# Editing a nanobody against a MalT-like TPR domain

An acid among greasy neighbors is the most distinctive feature of this site. One aspartate on the target sits close to leucines, isoleucines and a phenylalanine, with lysine and arginine nearby, so a binder has to satisfy a negative charge and cover oily surface at once. The target is a MalT-like TPR region domain-containing protein from Pentapetalae, and TPR repeats are pairs of helices that often serve as docking surfaces for other proteins. The binder is a nanobody, a single antibody domain that makes contact mostly through three loops, CDR1 to CDR3.

Everything here, structures and outcomes alike, is computed rather than measured, and whether any of these designs really binds is unknown. Residues are numbered sequentially along each chain.

Target sequence: MNIRVYCSRAMGDSAAAINYFEESVEFLTKLPTDDLEITHALSVSLNKIGDLKYYDGDLQAARSYYLRLLGVRRDVIKNNSGVASQVIDIAVSLAKVADVDRILGKDDEAINGFQEAIKLLRVTISEIQRS

Starting nanobody: QVQLQESGGGLVQAGGSLRLSCAASGSISSILIAGWYRQAPGKQRELLASIFSGGSTTYADSVKDRFTISRDNAKNTVYLQINSLKPEDTAVYYCNSLIRRRGNTIGLYWGQGTQVTVSS

Structure prediction before any mutation:
């Protein structure tokens, strides 16, 4: 399935995009979870919904979608060490949750999330090798 | 594109101080996380201090009372003030940042490092 972002103008532009990605998530969630193409599509959809909710100011919903995104990304590498880009993706997801937590006034959770994210980010200089 | 540039390292006598700078340039919307690290020859890279969106900071116990991380948002620059320096602090110091760019993409960036040498 090829998932694309379609944004309509006028009323419901954000809502139409959200409905599209929510239907995609519902469909993809029922498919085998060990297929990387399915997992990638799910990650893209969850990230898009989370960002749309964030822009709309629905921070609780954004947080929920970012947490699901984090879970999907962790599952990709749970049985291996993962490559640097996958580890960075997890750190980005953690930082998105933490930033929402900060805005919501959940200071302890925000700091814990940021701390977990930066721990993951320390490993990349010698492994990525800036080209 | 975003680039990070460290500066402020050098040779200093024990007991001295330096201020390290990590300046970010490019299409930057916000800095979500910034960290300062060091790596001495033959040792693993050590996280020293971090500063998060909103201004919260953390420190490694080994440097907690001597090092201070701060940021200047107008200059997109993160600083590490390093005081009461000891020969054991000799290392290459690196910064990294997780940065939200204009267009709402997020990337990880590293500087190339700045050498700090503390003579006894």
């Amino acid at each position: 399935m090829n998932i694309r972002v379609y944004c309509s103008r006028a009323m419901g532009d954000s809502a139409a995009a959200i409905n599209y990605f929510e239907e995609s998530v519902e469909f993809l969630t029922k498919l085998p979870t060990d297929d990387l193409e399915i997992t990638h599509a799910l990650s893209v959809s969850l990230n898009k919904i989370g960002d749309l909710k964030y822009y709309d100011g629905d921070l609780q919903a954004a947080r929920s979608y970012y947490l699901r995104l984090l879970g999907v990304r962790r599952d990709v590498i749970k049985n291996n060490s993962g490559v640097a880009s996958q580890v960075i993706d997890i750190a980005v997801s953690l930082a998105k949750v933490a930033d929402v937590d900060r805005i919501l006034g959940k200071d302890d959770e925000a700091i814990n999330g940021f701390q977990e994210a930066i721990k993951l980010l320390r490993v990349t200089i010698s492994e990525i090798q800036r080209s | 594109q975003v680039q990070l540039q460290e500066s402020g390292g050098g040779l200093v006598q024990a007991g001295g101080s330096l201020r390290l700078s990590c300046a970010a340039s490019g299409s930057i919307s916000s800095i979500l996380i910034a960290g300062w690290y060091r790596q001495a020859p033959g040792k693993q890279r050590e996280l020293l201090a971090s500063i998060f969106s909103g201004g919260s900071t953390t420190y490694a116990d080994s440097v907690k009372d001597r090092f201070t991380i701060s940021r200047d948002n107008a200059k997109n620059t993160v600083y590490l003030q390093i005081n009461s320096l000891k020969p054991e602090d000799t290392a290459v110091y690196y910064c990294n940042s997780l940065i939200r760019r204009r267009g709402n993409t997020i990337g990880l960036y590293w500087g190339q490092g700045t050498q700090v040498t503390v003579s006894s």

The acid is the target's Asp99. In the starting design's modelled pose, the binder's Arg100 (CDR3) forms a salt bridge with it, Ser53 (CDR2) hydrogen-bonds to it, and Leu32 (CDR1) rests against it. Around this polar center, the binder's Ile33, Phe52, Leu98, Ile106 and Leu108 cover the target's oily side chains. Each variant below is compared with the running best, which at first is this starting design.

## Leu108→Asp

The interaction made by the Leu108→Asp variant is predicted to lose a great deal of strength against the running best. Leu108, in CDR3, lies against the target's Ile88 and Leu121, two purely greasy side chains. Aspartate is smaller and charged, and the model finds no placement for the variant that it trusts. The likely reason is that a charge is costly to bury against oily neighbors. The leucine stays.

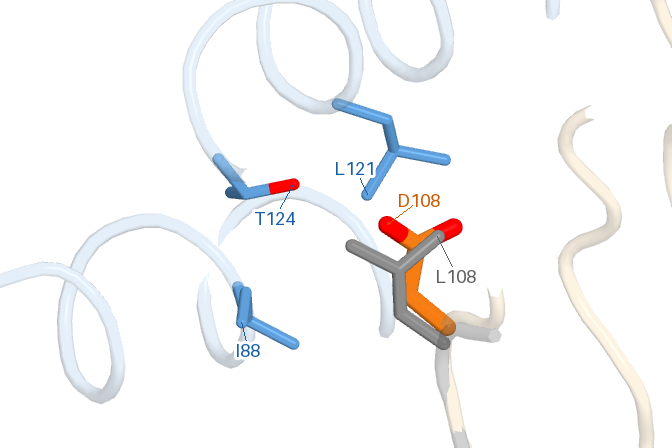
Leu108→Asp near the target's Ile88, Leu121 and Thr124, with the old side chain gray, the new one orange and the target's residues blue, laid onto the earlier pose. Each close-up shows one of several predicted models, with close polar atoms joined by dashes; only those that persist from model to model count as bonds in the text.

## Gly35→Arg with Gly54→His

Following Gly35→Arg and Gly54→His, the target is expected to be bound far worse than by the running best. Both glycines sit at the margins of the contact: Gly35 (CDR1) just reaches the target's Ile118, and Gly54 (CDR2) just reaches the target's Arg102. The edits put a long, charged side chain at the first and a ring at the second, and no reliable pose comes back. Added bulk may be the trouble, but the pair can't be separated here. Both glycines are kept.

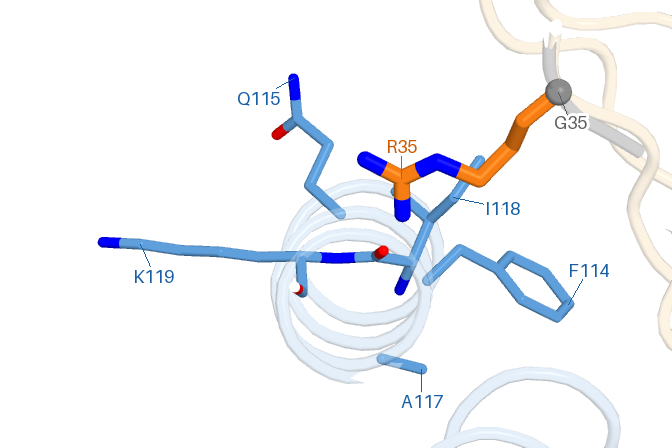
Gly35→Arg, from the variant with Gly54→His, near the target's Phe114, Gln115, Ala117, Ile118 and Lys119, laid onto the earlier pose.

## Ser53→Lys with Gly54→Pro

With Ser53→Lys and Gly54→Pro in place, predicted binding falls sharply. Ser53 (CDR2) is a small polar residue that hydrogen-bonds to the target's Asp99 and Arg102 and also touches the target's Phe114. Lysine could in principle suit the aspartate, but it also brings a positive charge toward Arg102, which may count against it. Proline at 54 stiffens the loop next door, so the blame can't be assigned. The model commits to no pose, and neither edit is carried forward.

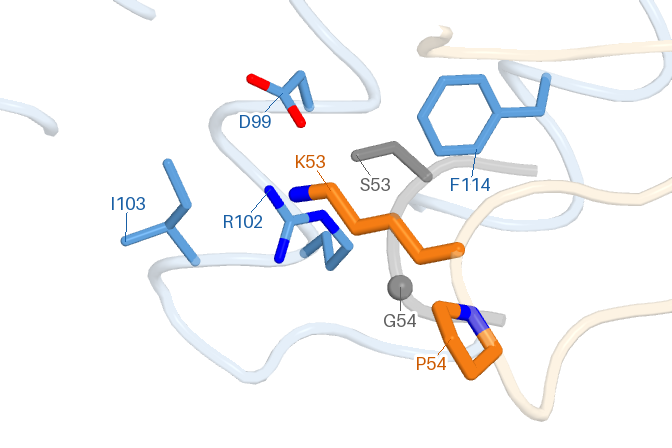
Ser53→Lys and Gly54→Pro near the target's Asp99, Arg102, Ile103 and Phe114, laid onto the earlier pose.

## Asn104→Gly

The interaction made by the Asn104→Gly variant is predicted to gain strength over the running best. Asn104, in CDR3, hydrogen-bonds to the target's Tyr55 and lies against it. Glycine has no side chain to do either, and only a marginal contact with Tyr55 remains. On contacts alone this looks like a loss, so they don't explain the gain. The edit is kept, and the running best now carries Gly104.

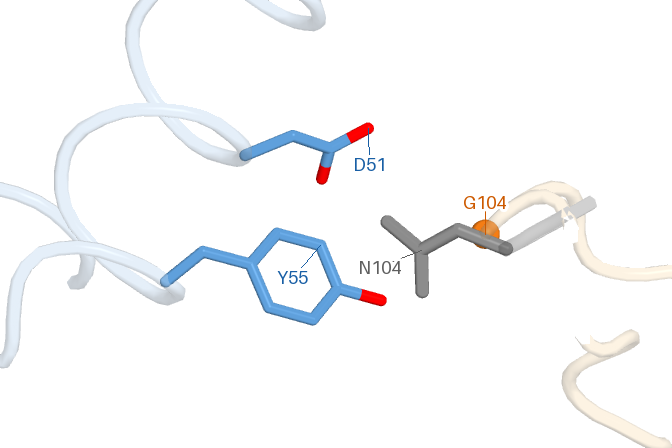
Asn104→Gly near the target's Asp51 and Tyr55.

## Leu32→Tyr

Following Leu32→Tyr, the target is expected to be bound worse than by the running best. Leu32 (CDR1) rests against the target's Asp99. The new tyrosine lies on the target's Ala95 instead, and the change reaches CDR3: the binder's Arg100 loses its salt bridge with Asp99 and its contact with the target's Tyr54, and ends up near the target's Lys96, a like charge. Losing that charge pairing plausibly accounts for the drop. Leu32 is retained.

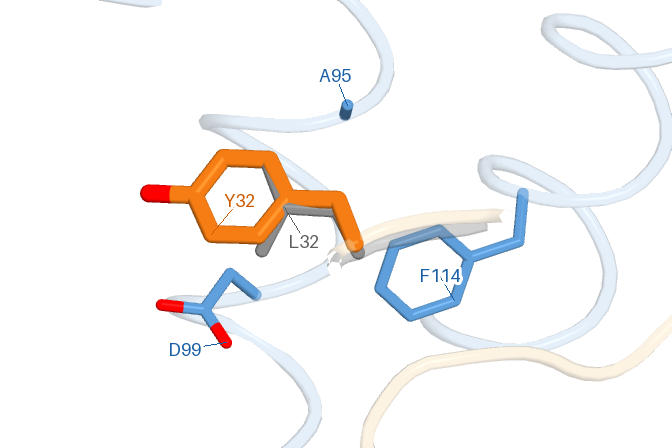
Leu32→Tyr near the target's Ala95, Asp99 and Phe114.

## Gly54→Trp

With Gly54→Trp in place, predicted binding falls. The tryptophan does find greasy partners, the target's Ile111 and Phe114, where glycine had only a slight contact with Arg102. But the whole pose shifts. The binder's Ile33 loses the target's Leu121, Ser53 loses its packing on Arg102, and Ser56 loses Ile111, while Tyr37 and Arg45 pick up the target's Ile125 and Gln129. The large ring probably gains its own contacts at its neighbors' expense. Gly54 stays.

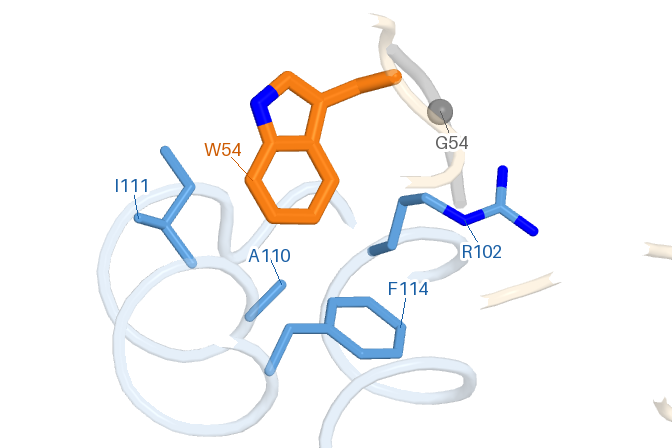
Gly54→Trp near the target's Arg102, Ala110, Ile111 and Phe114.

## Leu32→Arg with Gly54→Ala

The interaction made by the Leu32→Arg, Gly54→Ala variant is predicted to lose much of its strength against the running best. Arginine at 32 might seem a natural partner for the target's Asp99, which Leu32 touches. Yet the binder's Arg100 already pairs with that acid, and the target's Lys96 and Arg102 are close by, so another positive charge may be one too many. Alanine at 54 is a much smaller change, though its share of the effect is unknown. No dependable pose emerges, and the running best is unchanged.

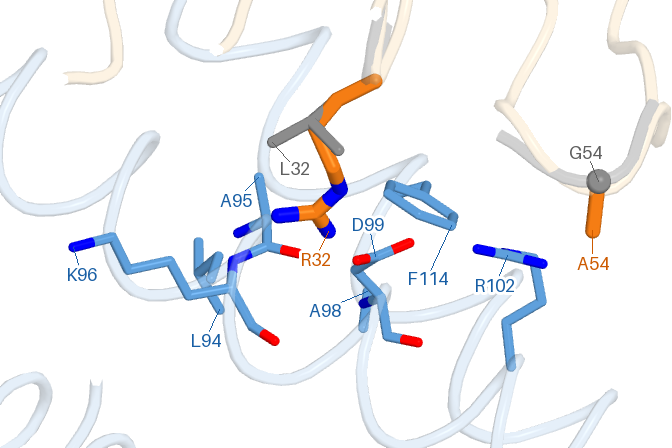
Leu32→Arg and Gly54→Ala near the target's Leu94, Ala95, Lys96, Ala98, Asp99, Arg102 and Phe114, laid onto the earlier pose.

## Tyr109→Glu

Following Tyr109→Glu, the target is expected to be bound better than by the running best. Position 109, late in CDR3, has no steady contact with the target before or after the edit. The recorded changes lie elsewhere: the binder's Arg45 gains a hydrogen bond to the target's Gln129, while the side chains of Asn96 and Trp110 lose theirs to the target's backbone at Leu121 and Val123. That balance doesn't explain the improvement. Glu109 joins Gly104 in the running best.

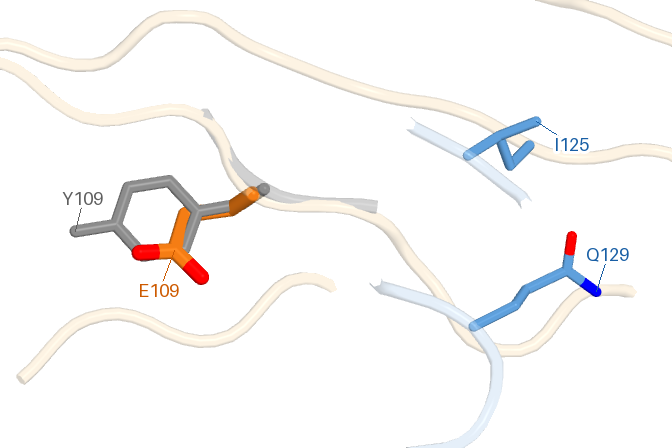
Tyr109→Glu, with the target's Ile125 and Gln129 drawn.

## Leu32→Tyr with Phe52→Tyr

With Leu32→Tyr and Phe52→Tyr in place, predicted binding rises. Tyr32 now hydrogen-bonds to the target's Asp99 and touches Arg102 and Phe114 as well. In CDR2, Phe52 lay against the target's Phe114, Gln115 and Ile118; Tyr52 keeps Phe114, adds Arg102, Ala110 and Ile111, and hydrogen-bonds to Asp107. The pose shifts, and the binder's Ser53 gives up its hydrogen bond to Asp99. Tyrosine pairs an aromatic face with a polar hydroxyl, which plausibly suits a site that mixes acids with oily residues. Tyr32 alone did worse on an earlier background, and Tyr52 has not been tried alone, so the credit belongs to the combination. Both edits are carried forward.

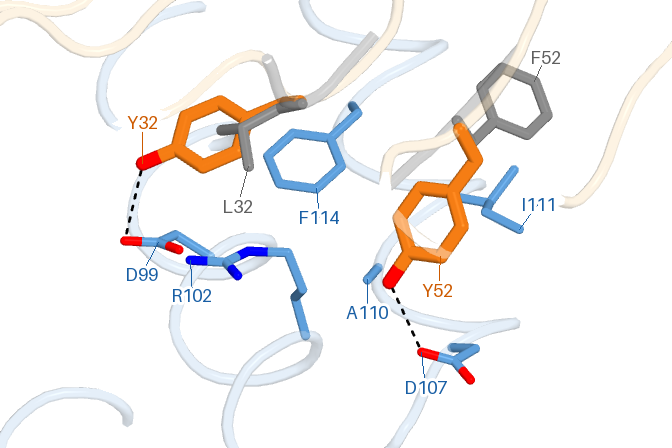
Leu32→Tyr and Phe52→Tyr near the target's Asp99, Arg102, Asp107, Ala110, Ile111 and Phe114, with the old binder laid onto the new pose.

## Leu108→Asp on the shifted pose

The interaction made by the Leu108→Asp variant is predicted to lose a great deal of strength against the running best. In the shifted pose, Leu108 touches the target's Ile118, Leu121 and Arg122. The arginine might have welcomed an acid, but the model again offers no pose it trusts. The cost of placing a charge beside Ile118 and Leu121 probably dominates. Leu108 remains.

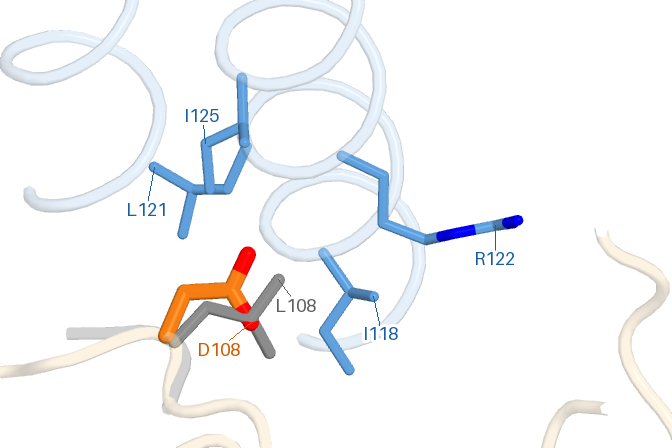
Leu108→Asp near the target's Ile118, Leu121, Arg122 and Ile125, laid onto the earlier pose.

## Leu98→His

Following Leu98→His, the target is expected to be bound far worse than by the running best. Leu98, in CDR3, lies on the target's Phe114 and Ile118. Histidine is more polar, probably a poor trade against two greasy partners, and the prediction yields no firm pose. The leucine is kept.

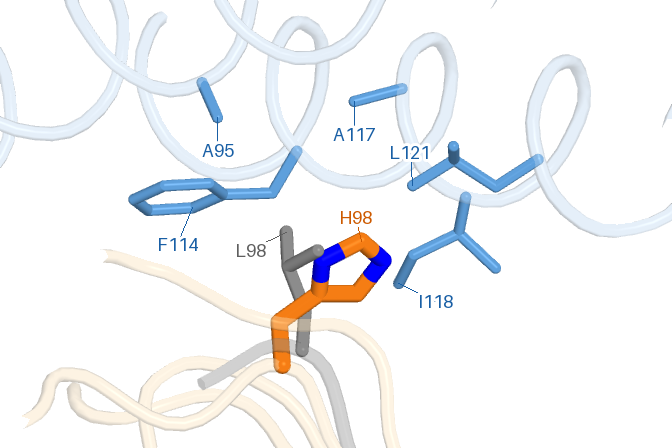
Leu98→His near the target's Ala95, Phe114, Ala117, Ile118 and Leu121, laid onto the earlier pose.

## Ile106→Arg

With Ile106→Arg in place, predicted binding falls steeply. Ile106 (CDR3) now touches only the target's Ala95, a small greasy residue that offers a charge nothing to pair with. The target's Lys96, next along the chain, would if anything repel an arginine. The model settles on no pose, and Ile106 stays.

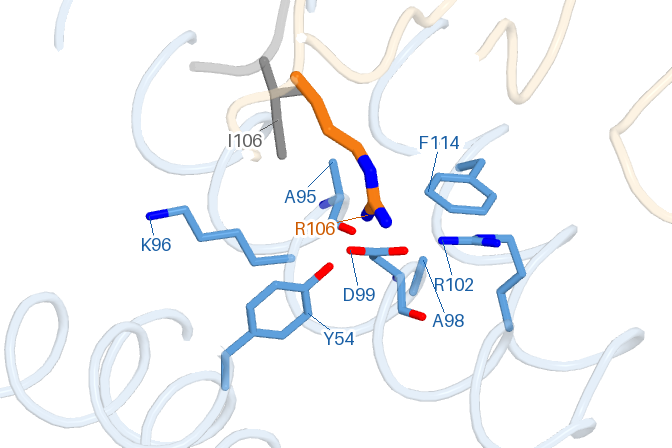
Ile106→Arg near the target's Tyr54, Ala95, Lys96, Ala98, Asp99, Arg102 and Phe114, laid onto the earlier pose.

## Arg100→Leu

The interaction made by the Arg100→Leu variant is predicted to lose a great deal of strength against the running best. Arg100 forms the salt bridge with the target's Asp99, hydrogen-bonds to Tyr55 and lies against Tyr54. Leucine is greasy but uncharged, so it can't answer the acid, the likeliest reason that no convincing pose survives. Arg100 is retained.

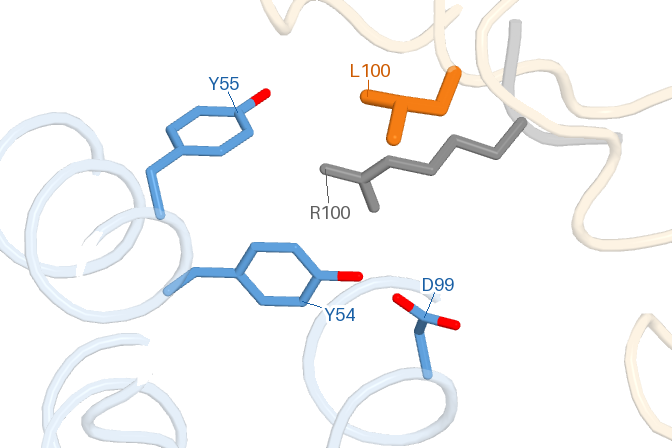
Arg100→Leu near the target's Tyr54, Tyr55 and Asp99.

## Tyr32→Ser

Following Tyr32→Ser, the target is expected to be bound far worse than by the running best. Serine keeps a hydroxyl but loses the ring that touches the target's Asp99, Arg102 and Phe114. The model no longer places the binder with any assurance, which suggests that the hydroxyl alone isn't enough here. Tyr32 stays.

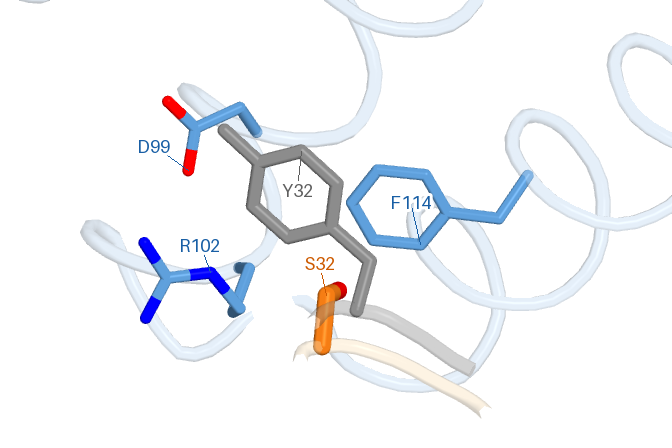
Tyr32→Ser near the target's Asp99, Arg102 and Phe114, laid onto the earlier pose.

## Arg100→Ser

With Arg100→Ser in place, predicted binding falls dramatically. Serine is polar, unlike leucine, but it is short and uncharged, so the salt bridge with the target's Asp99 is lost here too. Again no trustworthy pose results. Since a greasy and a polar replacement both fail in the model, the positive charge is probably what matters. Arg100 is kept.

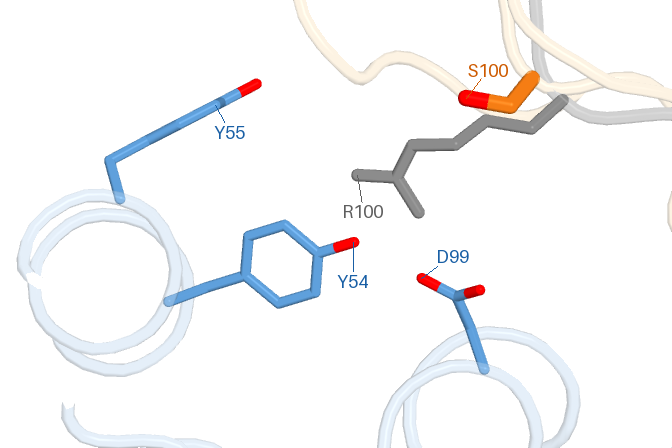
Arg100→Ser near the target's Tyr54, Tyr55 and Asp99.

## The best design

The overall best is the variant that brought in Tyr32 and Tyr52 on top of Gly104 and Glu109. It is predicted to bind far better than the starting design, with a confidently modelled interface.

Final nanobody: QVQLQESGGGLVQAGGSLRLSCAASGSISSIYIAGWYRQAPGKQRELLASIYSGGSTTYADSVKDRFTISRDNAKNTVYLQINSLKPEDTAVYYCNSLIRRRGGTIGLEWGQGTQVTVSS

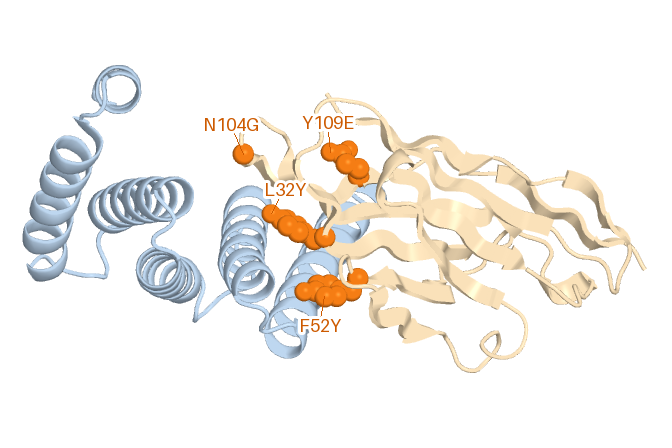
The whole final complex, with the target in pale blue, the binder in pale orange and the side chains that differ from the start as orange spheres.

## What this target wants from a binder

The predictions favor a positive charge facing the target's Asp99, and the binder's Arg100 supplies it; neither leucine nor serine stands in. Around that pair, they favor greasy side chains at 98, 106 and 108, against the target's Phe114, Ile118, Leu121 and Ala95. Histidine at 98, arginine at 106 and aspartate at 108 all do far worse, so polar or charged groups are best avoided there. Ile33, Tyr37 and Trp110 also touch the target in the final model, but were never varied.

Tyrosines at 32 and 52 are favored together, reaching both acids, Asp99 and Asp107, and the oily surface beside them. Tyr32 depends on its setting: it did worse alone on an earlier background, yet cutting it back to serine in the best design is also costly.

Gly54 is best left alone. Tryptophan there did worse by itself, while histidine, proline and alanine failed only alongside other edits, which leaves their own effects open, as it does those of Arg35, Lys53 and Arg32. Gly104 and Glu109 are favored too, for reasons the contacts don't reveal.